# Editing a minibinder against a leucine-rich repeat protein

The target is a leucine-rich repeat domain-containing protein from Clostridium botulinum.

Target sequence: MGENSEMFKDPKLKQAIRIKLNKYTDDILKSDVEKIVSLSVCYTQIENIDGIENLTNLKELLLSGNQIANINSLEKLTNLERLALDNNKINDISALKGLVNLKQLFLWENQISDISILKNLTNLNVLLLTSNQISDISVLKGLNKLNKLIICDNRINEYDIEELKKALPGCSIE

Starting minibinder sequence: GKIDLEVPKKILKDFSNKDRPSVKKYLEKLNEATKGFSEEEMKKVQELAVDVFEERAKRLRKQ

The predicted pose of the binder on its target:
Amino acid sequence: MGENSEMFKDPKLKQAIRIKLNKYTDDILKSDVEKIVSLSVCYTQIENIDGIENLTNLKELLLSGNQIANINSLEKLTNLERLALDNNKINDISALKGLVNLKQLFLWENQISDISILKNLTNLNVLLLTSNQISDISVLKGLNKLNKLIICDNRINEYDIEELKKALPGCSIE
Amino acid sequence: GKIDLEVPKKILKDFSNKDRPSVKKYLEKLNEATKGFSEEEMKKVQELAVDVFEERAKRLRKQ
Repeated sequence: MGENSEMFKDPKLKQAIRIKLNKYTDDILKSDVEKIVSLSVCYTQIENIDGIENLTNLKELLLSGNQIANINSLEKLTNLERLALDNNKINDISALKGLVNLKQLFLWENQISDISILKNLTNLNVLLLTSNQISDISVLKGLNKLNKLIICDNRINEYDIEELKKALPGCSIE
Repeated sequence: GKIDLEVPKKILKDFSNKDRPSVKKYLEKLNEATKGFSEEEMKKVQELAVDVFEERAKRLRKQ
């Protein structure tokens, strides 16, 4: 009905969903997208991901290389284990604070400075934060499952990197 | 195997360099180069991107 008949407002996201579902003309129903466990829509100039909150069983979401700034629609996708948001326009990652099942999180090439919410993501194994505006990395010391951290091209002094290496001796830190 | 990733690989490597193209130009090239890729092929491009940018981080550390 009216404005609410369109689950996805971004036409490039909508097209990707239609391709995934093999459903080209009919209305996209919530029951259709609840079946989606993995979705990859990279390098397609998506700006608005609203509607994505209906993919409630999503475990893997790759949105690399788009034009996304607002990620609030991700906040309830608590089954996510792998999330790629690299090469977007994101500066606020607070929506990710409840995504406690994340094992792999790719955020490089954004505009992020505050990573305090990452303290809640204790299952992270791979974390890529290269080319942001991060200076305070103290929260990362508690991420004891991290095996790989790539965080170069930020605003982090060498002393803080060395302290992090001591806290996470099994982690490859670049 | 069957997937030829050389074009997206070169685009990723160019963006990983010091004198990289603008983000807009880089993303337009990747969009063009990956047009028609399946989701499986796109996942391989993402894996390649991780590798490329990890290698860049190692090069920068060596000076």

Every structure and binding outcome described here comes from computation rather than experiment.

## Round 1: E39D

Glu39, in the binder's third helix, forms a salt bridge with the target's Lys20 and a hydrogen bond to the backbone of its Ser40, packing against both. The outcome of E39D is a predicted gain in binding, and the variant becomes the running best.

Asp39 keeps both polar interactions and lies against target Leu39 and Ser40. Binder Met42 and Ala57 gain contact with target Ser40 and Glu174 respectively, while binder Lys43 and Val50 lose touch with target Leu62 and Trp108. The shorter side chain may supply the same charge while letting the helix settle more favorably.

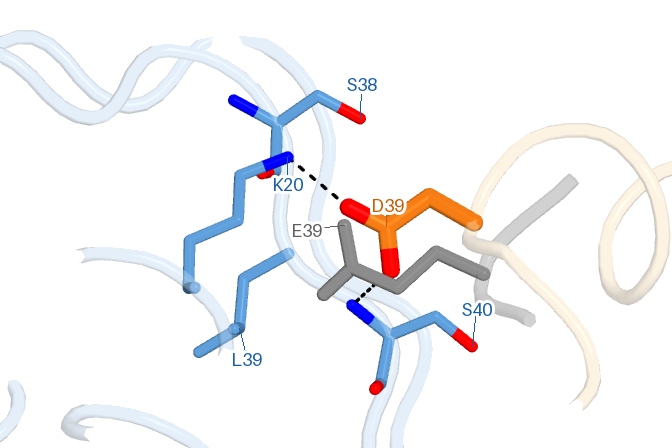
E39D beside target Lys20, Leu39 and Ser40, with the old side chain in gray, the new one in orange and target residues in blue. Here and below, any dashes link polar atoms that lie close in one sampled model; the description keeps to bonds found in a majority of the models.

## Round 2: K24E + A57E

Lys24, in the binder's second helix, has no stable contact with the target, whereas Ala57, in the third, rests on the target's Cys152 and Glu174. Judged against the running best, the variant's predicted hold is firmer, and both edits are carried forward.

Glu24 also makes no lasting contact. Glu57 keeps the alanine's partners, although its charge sits near the target's acidic Asp153 and Glu174. Binder Leu12 and Phe15 now reach target Trp108, while a few contacts lapse, including the hydrogen bond from binder Asn31 to target Tyr43. The added packing may outweigh the repulsion, but neither edit can be credited alone.

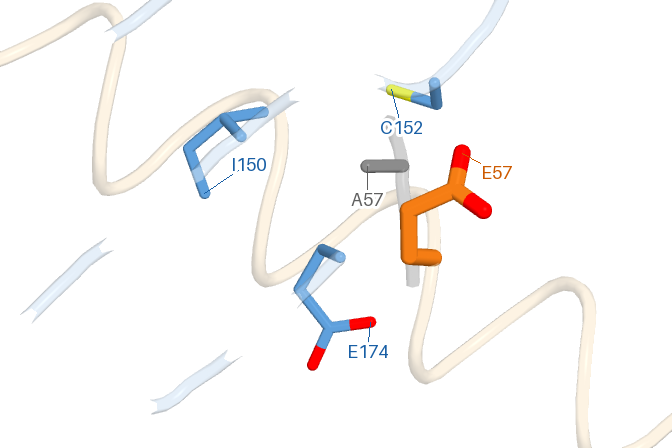
A57E with target Ile150, Cys152 and Glu174.

## Round 3: F53Y + E54Y

In the binder's third helix, Phe53 lies against the target's Trp108, Thr130 and Ile150, and Glu54 forms a salt bridge with its Lys148. The variant's grip is predicted to loosen sharply, and the edits are dropped.

No reliable bound pose emerges. A hydroxyl at position 53 may be hard to accommodate in a largely nonpolar site, and tyrosine at 54 gives up the charge pairing. Either could be responsible.

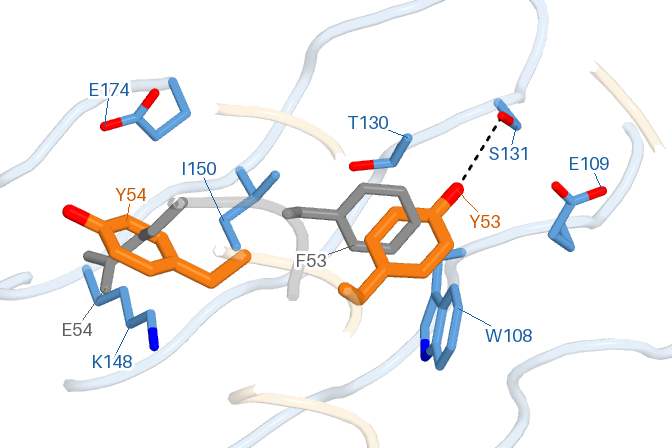
F53Y + E54Y among target Trp108, Thr130, Lys148 and Ile150.

## Round 4: F15M + F53E

Phe15, in the binder's first helix, packs against the target's Trp108 and Glu109, and Phe53 shares Trp108 while also touching Thr130 and Ile150. The outcome of F15M + F53E is a computed loss of binding, so the running best stands.

Met15 only grazes target Asn87. Glu53 stays against target Trp108 and hydrogen bonds to Thr130, but no longer reaches Ile150. Among other shifts, binder Leu12 also leaves Trp108. Thinner nonpolar cover around the tryptophan probably costs more than the new contacts return.

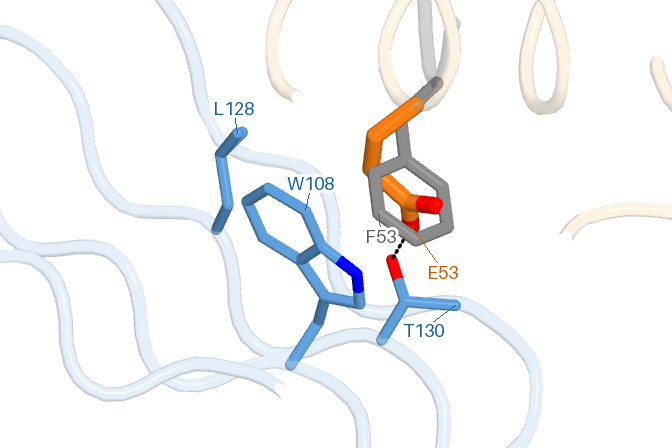
F53E near target Trp108, Leu128 and Thr130, with the old binder superposed on the new pose.

## Round 5: R20L + Y26Q + F53E

Arg20, in a binder loop, pairs with the target's Glu109. Tyr26, in the second helix, brushes target Asn87 and Trp108, and Phe53 packs on Trp108, Thr130 and Ile150. Against the running best, the modelled hold is far looser, and the variant is discarded.

The complex cannot be placed with confidence. Since F53E still allowed a pose in round 4, the lost salt bridge or the lost tyrosine ring probably adds to the damage.

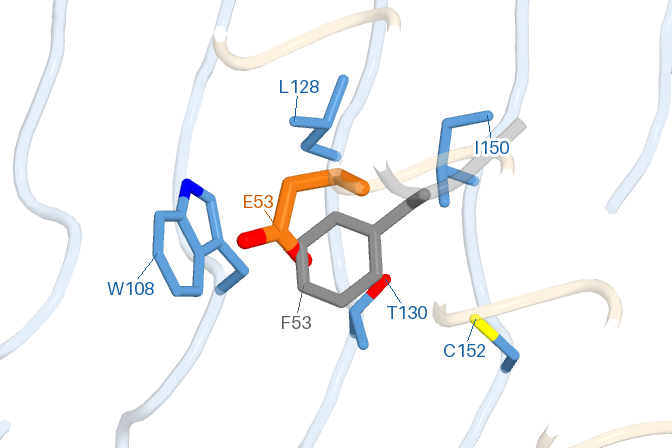
F53E near target Trp108, Thr130 and Ile150, with the variant superposed on the earlier pose.

## Round 6: F15D + L30A + A49N

Binder Phe15 touches the target's Trp108 and Glu109, Leu30 in the second helix touches its Tyr43, and Ala49 in the third touches Trp108. The predicted grip loosens greatly, and the variant is not kept.

There is no dependable pose to inspect. Asp15 would bring a negative charge toward target Glu109, and both it and Asn49 would put polar groups against the tryptophan. These are plausible causes, though the edits are not separated.

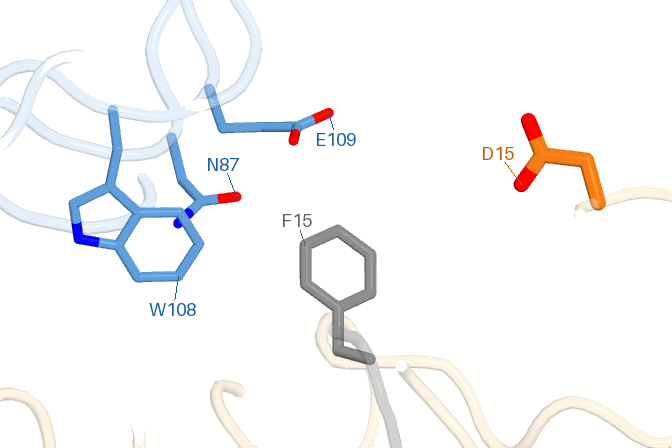
F15D near target Asn87, Trp108 and Glu109, overlaid on the earlier pose.

## Round 7: G1M + Q46E + E54R

The binder's N-terminal Gly1 makes no regular target contact. Gln46, in the third helix, hydrogen bonds to the target's Tyr43 and Ser64 and packs on its Leu62 and Ala84, while Glu54 pairs with its Lys148. The outcome is a large predicted loss of binding, leaving the running best unchanged.

No convincing pose is found. Arg54 would face a like charge in target Lys148, and Glu46 would trade an amide that can donate hydrogen bonds for a charged group that cannot. Both changes may contribute.

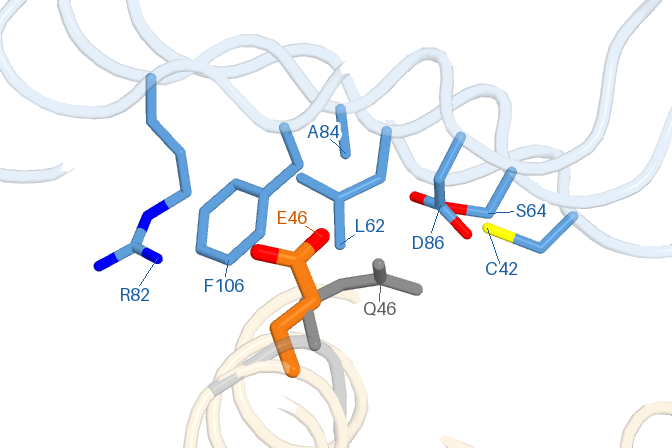
Q46E among target Leu62, Ser64, Arg82 and Ala84, overlaid on the earlier pose.

## Round 8: Y26S + D39E + R56L

Binder Tyr26 lightly touches the target's Asn87 and Trp108, Asp39 engages its Lys20 and Ser40, and Arg56, in the third helix, forms a salt bridge with its Asp153. Relative to the running best, the computed hold is much looser, and the edits are set aside.

The variant has no well-defined pose. Glu39 supported one in the starting design, so suspicion falls mainly on removing the ring at 26 or the positive charge at 56.

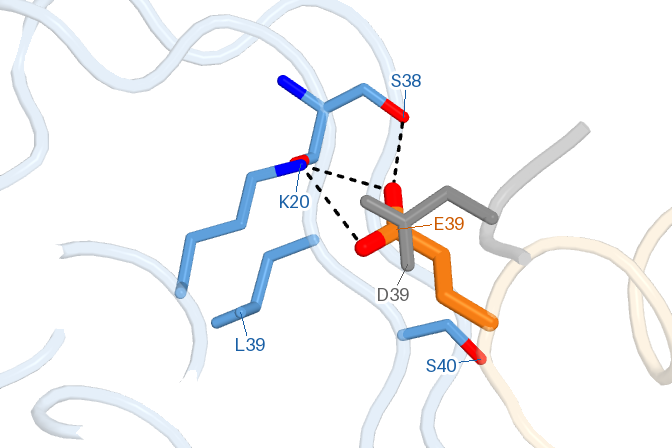
D39E with target Lys20, Leu39 and Ser40.

## Round 9: Y26V + R61E

Tyr26 skims the target's Asn87 and Trp108, and Arg61, near the end of the binder's third helix, pairs with target Glu174. The variant's grip is expected to loosen drastically, so neither edit is adopted.

The binding arrangement is left uncertain. Glu61 would turn an attraction into a repulsion where binder Glu57 already sits close to target acids. Its effect cannot be separated from that of replacing the tyrosine.

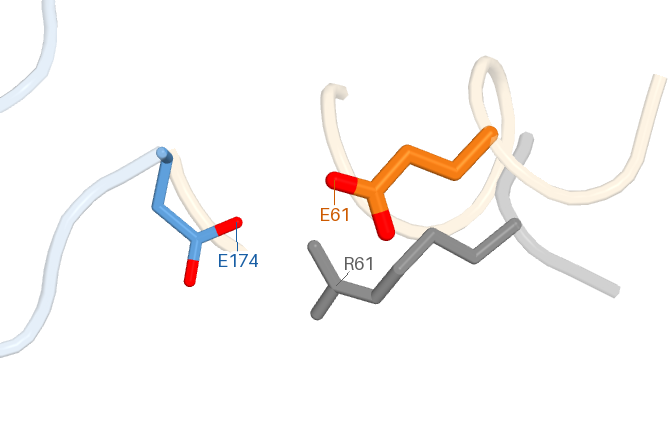
R61E beside target Glu174.

## Round 10: D39E + K43E + Q46E

All these positions lie along the binder's third helix. Asp39 pairs with target Lys20, Lys43 pairs with target Glu60 and packs on Leu62 and Arg82, and Gln46 hydrogen bonds to target Tyr43 and Ser64. The outcome is a steep loss of predicted binding, and the running best is retained.

No trustworthy pose results. Glu43 would confront target Glu60 with a like charge, and Glu46 would add another acid a helical turn away, probably making this stretch too negative.

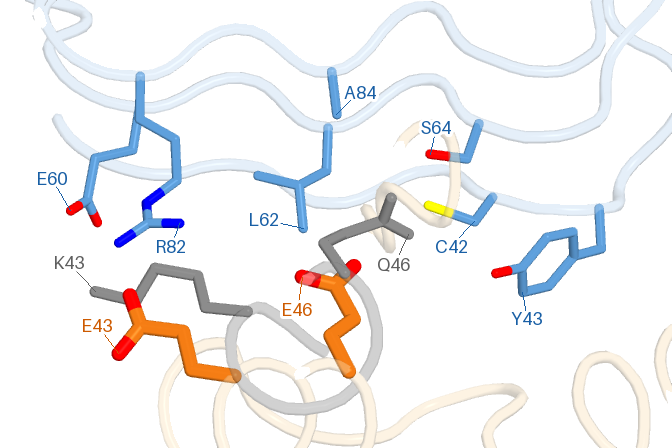
K43E + Q46E among target Glu60, Leu62, Ser64 and Arg82, overlaid on the earlier pose.

## Round 11: L27S

Leu27, in the binder's second helix, rests against the target's Tyr43, Gly65 and Asn87. Judged against the running best, the L27S variant's predicted hold is far looser, and the edit is rejected.

This edit alone is enough to leave no credible pose. Because glycine has no side chain, the target surface at Gly65 presumably needs nonpolar bulk from the binder to cover it, which a small, polar serine cannot provide.

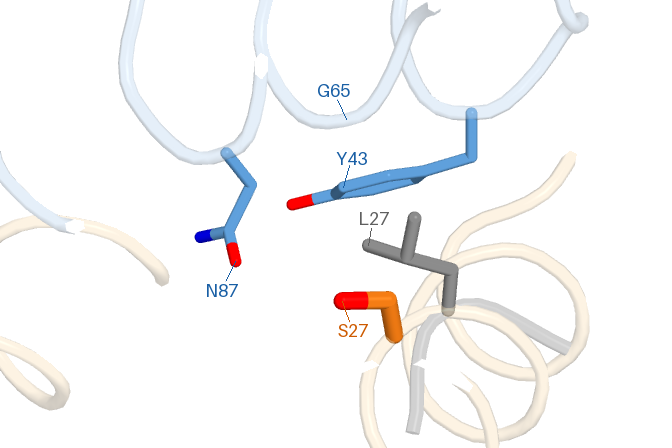
L27S near target Tyr43, Gly65 and Asn87, overlaid on the earlier pose.

## Round 12: K43H + E54A

Binder Lys43 forms a salt bridge with the target's Glu60 and lies along its Leu62 and Arg82, while Glu54 pairs with its Lys148. The modelled grip loosens, and the variant is not carried forward.

His43 hydrogen bonds to target Glu60 and still touches Arg82, but misses Leu62. Ala54 makes only glancing contact with target Lys148, Ile150 and Glu174, and binder Glu47 loses its salt bridge to target Arg82. The decline may reflect poorer packing at 43, the lost pairings at 47 and 54, or both.

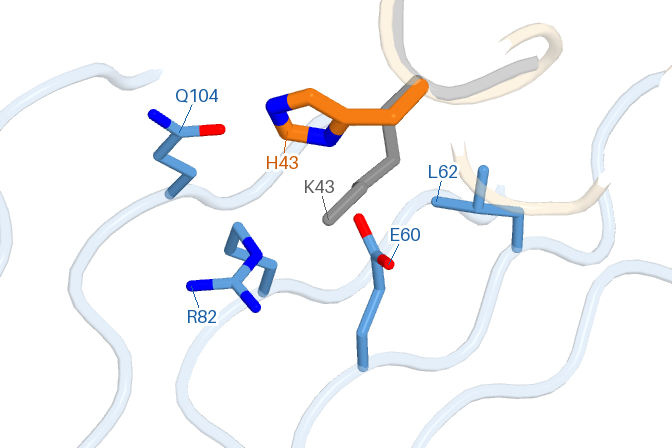
K43H with target Glu60, Leu62 and Arg82.

## Round 13: Y26L

Binder Tyr26 has only faint contact with the target's Asn87 and Trp108. The outcome of Y26L is a large computed loss of binding, so the tyrosine stays.

No pose is predicted with confidence, a result that such light contacts do not explain. Hydrophobicity alone is evidently insufficient, and the tyrosine may help hold the binder's own helices in position.

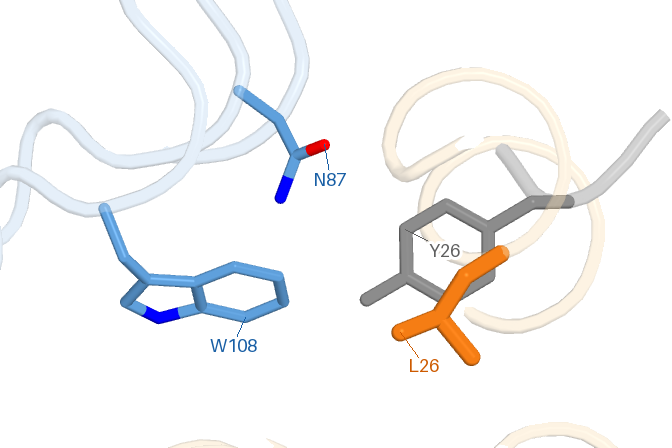
Y26L near target Asn87 and Trp108, overlaid on the earlier pose.

## Round 14: L30V + Q46H + E54Y

Binder Leu30 packs on the target's Tyr43, Gln46 hydrogen bonds to its Tyr43 and Ser64, and Glu54 pairs with its Lys148. Compared with the running best, the expected hold is much looser, and the edits are abandoned.

The model settles on no reliable complex. A rigid histidine ring may not fit where the flexible glutamine does, Tyr54 removes a salt bridge, and valine is a poorer helix former than leucine. Their individual shares are unknown.

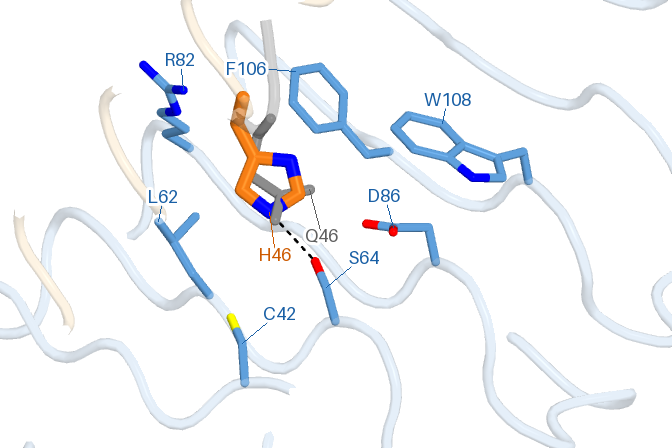
Q46H among target Leu62, Ser64, Arg82 and Phe106.

## Round 15: L27I + L30A + K43I

Binder Leu27 covers the target's Tyr43, Gly65 and Asn87, and Leu30 also touches Tyr43. Lys43 pairs with target Glu60 and packs on Leu62 and Arg82. The variant's predicted grip tightens, and it becomes the running best.

Ile27 keeps target Tyr43 and Gly65, Ala30 still reaches Tyr43, and binder Tyr26 now packs against target Asn87. Ile43 gives up the salt bridge but stays against target Leu62 and Arg82, suggesting that nonpolar packing can stand in for charge there. No single edit can claim the gain, though the tolerance of Ala30 points toward F15D or A49N as the trouble in round 6.

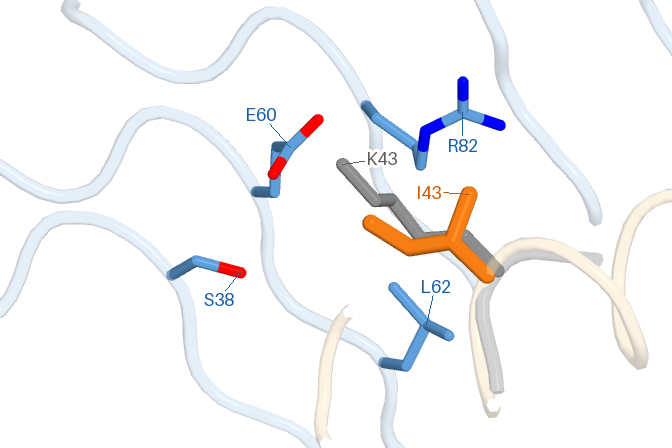
K43I with target Glu60, Leu62 and Arg82.

## Round 16: Y26I

In the running best, binder Tyr26 packs against the target's Asn87 and Trp108. The outcome of Y26I is a severe predicted loss of binding, and the edit is not kept.

Isoleucine, like leucine before it, yields no secure pose. Every variant lacking Tyr26 behaves this way, which suggests that the ring's shape, its reach or its hydroxyl matters to the interface or to the binder's fold.

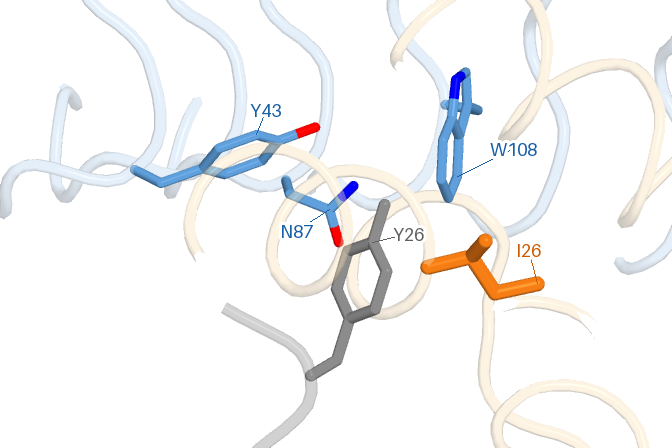
Y26I near target Tyr43, Asn87 and Trp108, overlaid on the earlier pose.

## The resulting design

The overall best is the round 15 variant, which carries K24E + L27I + L30A + E39D + K43I + A57E. Its interface is modelled with confidence, and its predicted binding is far better than that of the starting design.

Final sequence: GKIDLEVPKKILKDFSNKDRPSVEKYIEKANEATKGFSDEEMIKVQELAVDVFEEREKRLRKQ

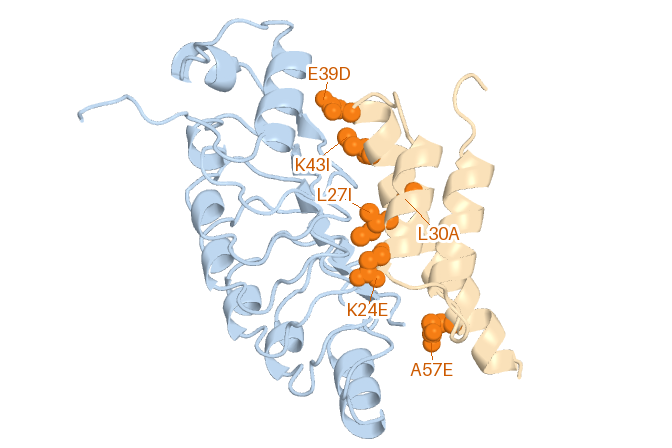
The final complex, with the target in pale blue, the binder in pale orange and side chains that differ from the start as orange spheres.

## What the target asks of a binder

The predictions favor nonpolar cover around the target's Trp108 and Tyr43. Binder Leu12, Phe15, Tyr26, Ala49 and Phe53 surround the tryptophan, and Val50 lies on nearby target Phe106, Leu128 and Ile150. Binder Ile27, Ala30, Asn31 and Met42 meet the tyrosine. Edits tested alone support tyrosine at 26, a large aliphatic residue over serine at 27, and aspartate over glutamate at 39, facing target Lys20.

The other preferences rest on combined edits and are less certain. They favor phenylalanine at 15 and 53, a neutral glutamine at 46, and isoleucine at 43 against target Leu62 and Arg82, while alanine suffices at 30. They also favor keeping complementary charges, with binder Glu47 and Glu54 opposite target Arg82 and Lys148, and binder Arg20, Arg56 and Arg61 opposite target Glu109, Asp153 and Glu174.

The predictions argue against replacing the aromatic rings, putting charged residues against target Trp108, and reversing the charge of a salt-bridge partner, although binder Glu57 shows that a nearby like charge can be tolerated. They also caution against treating a residue as expendable because, like binder Tyr26, it seems at first to make little contact with the target.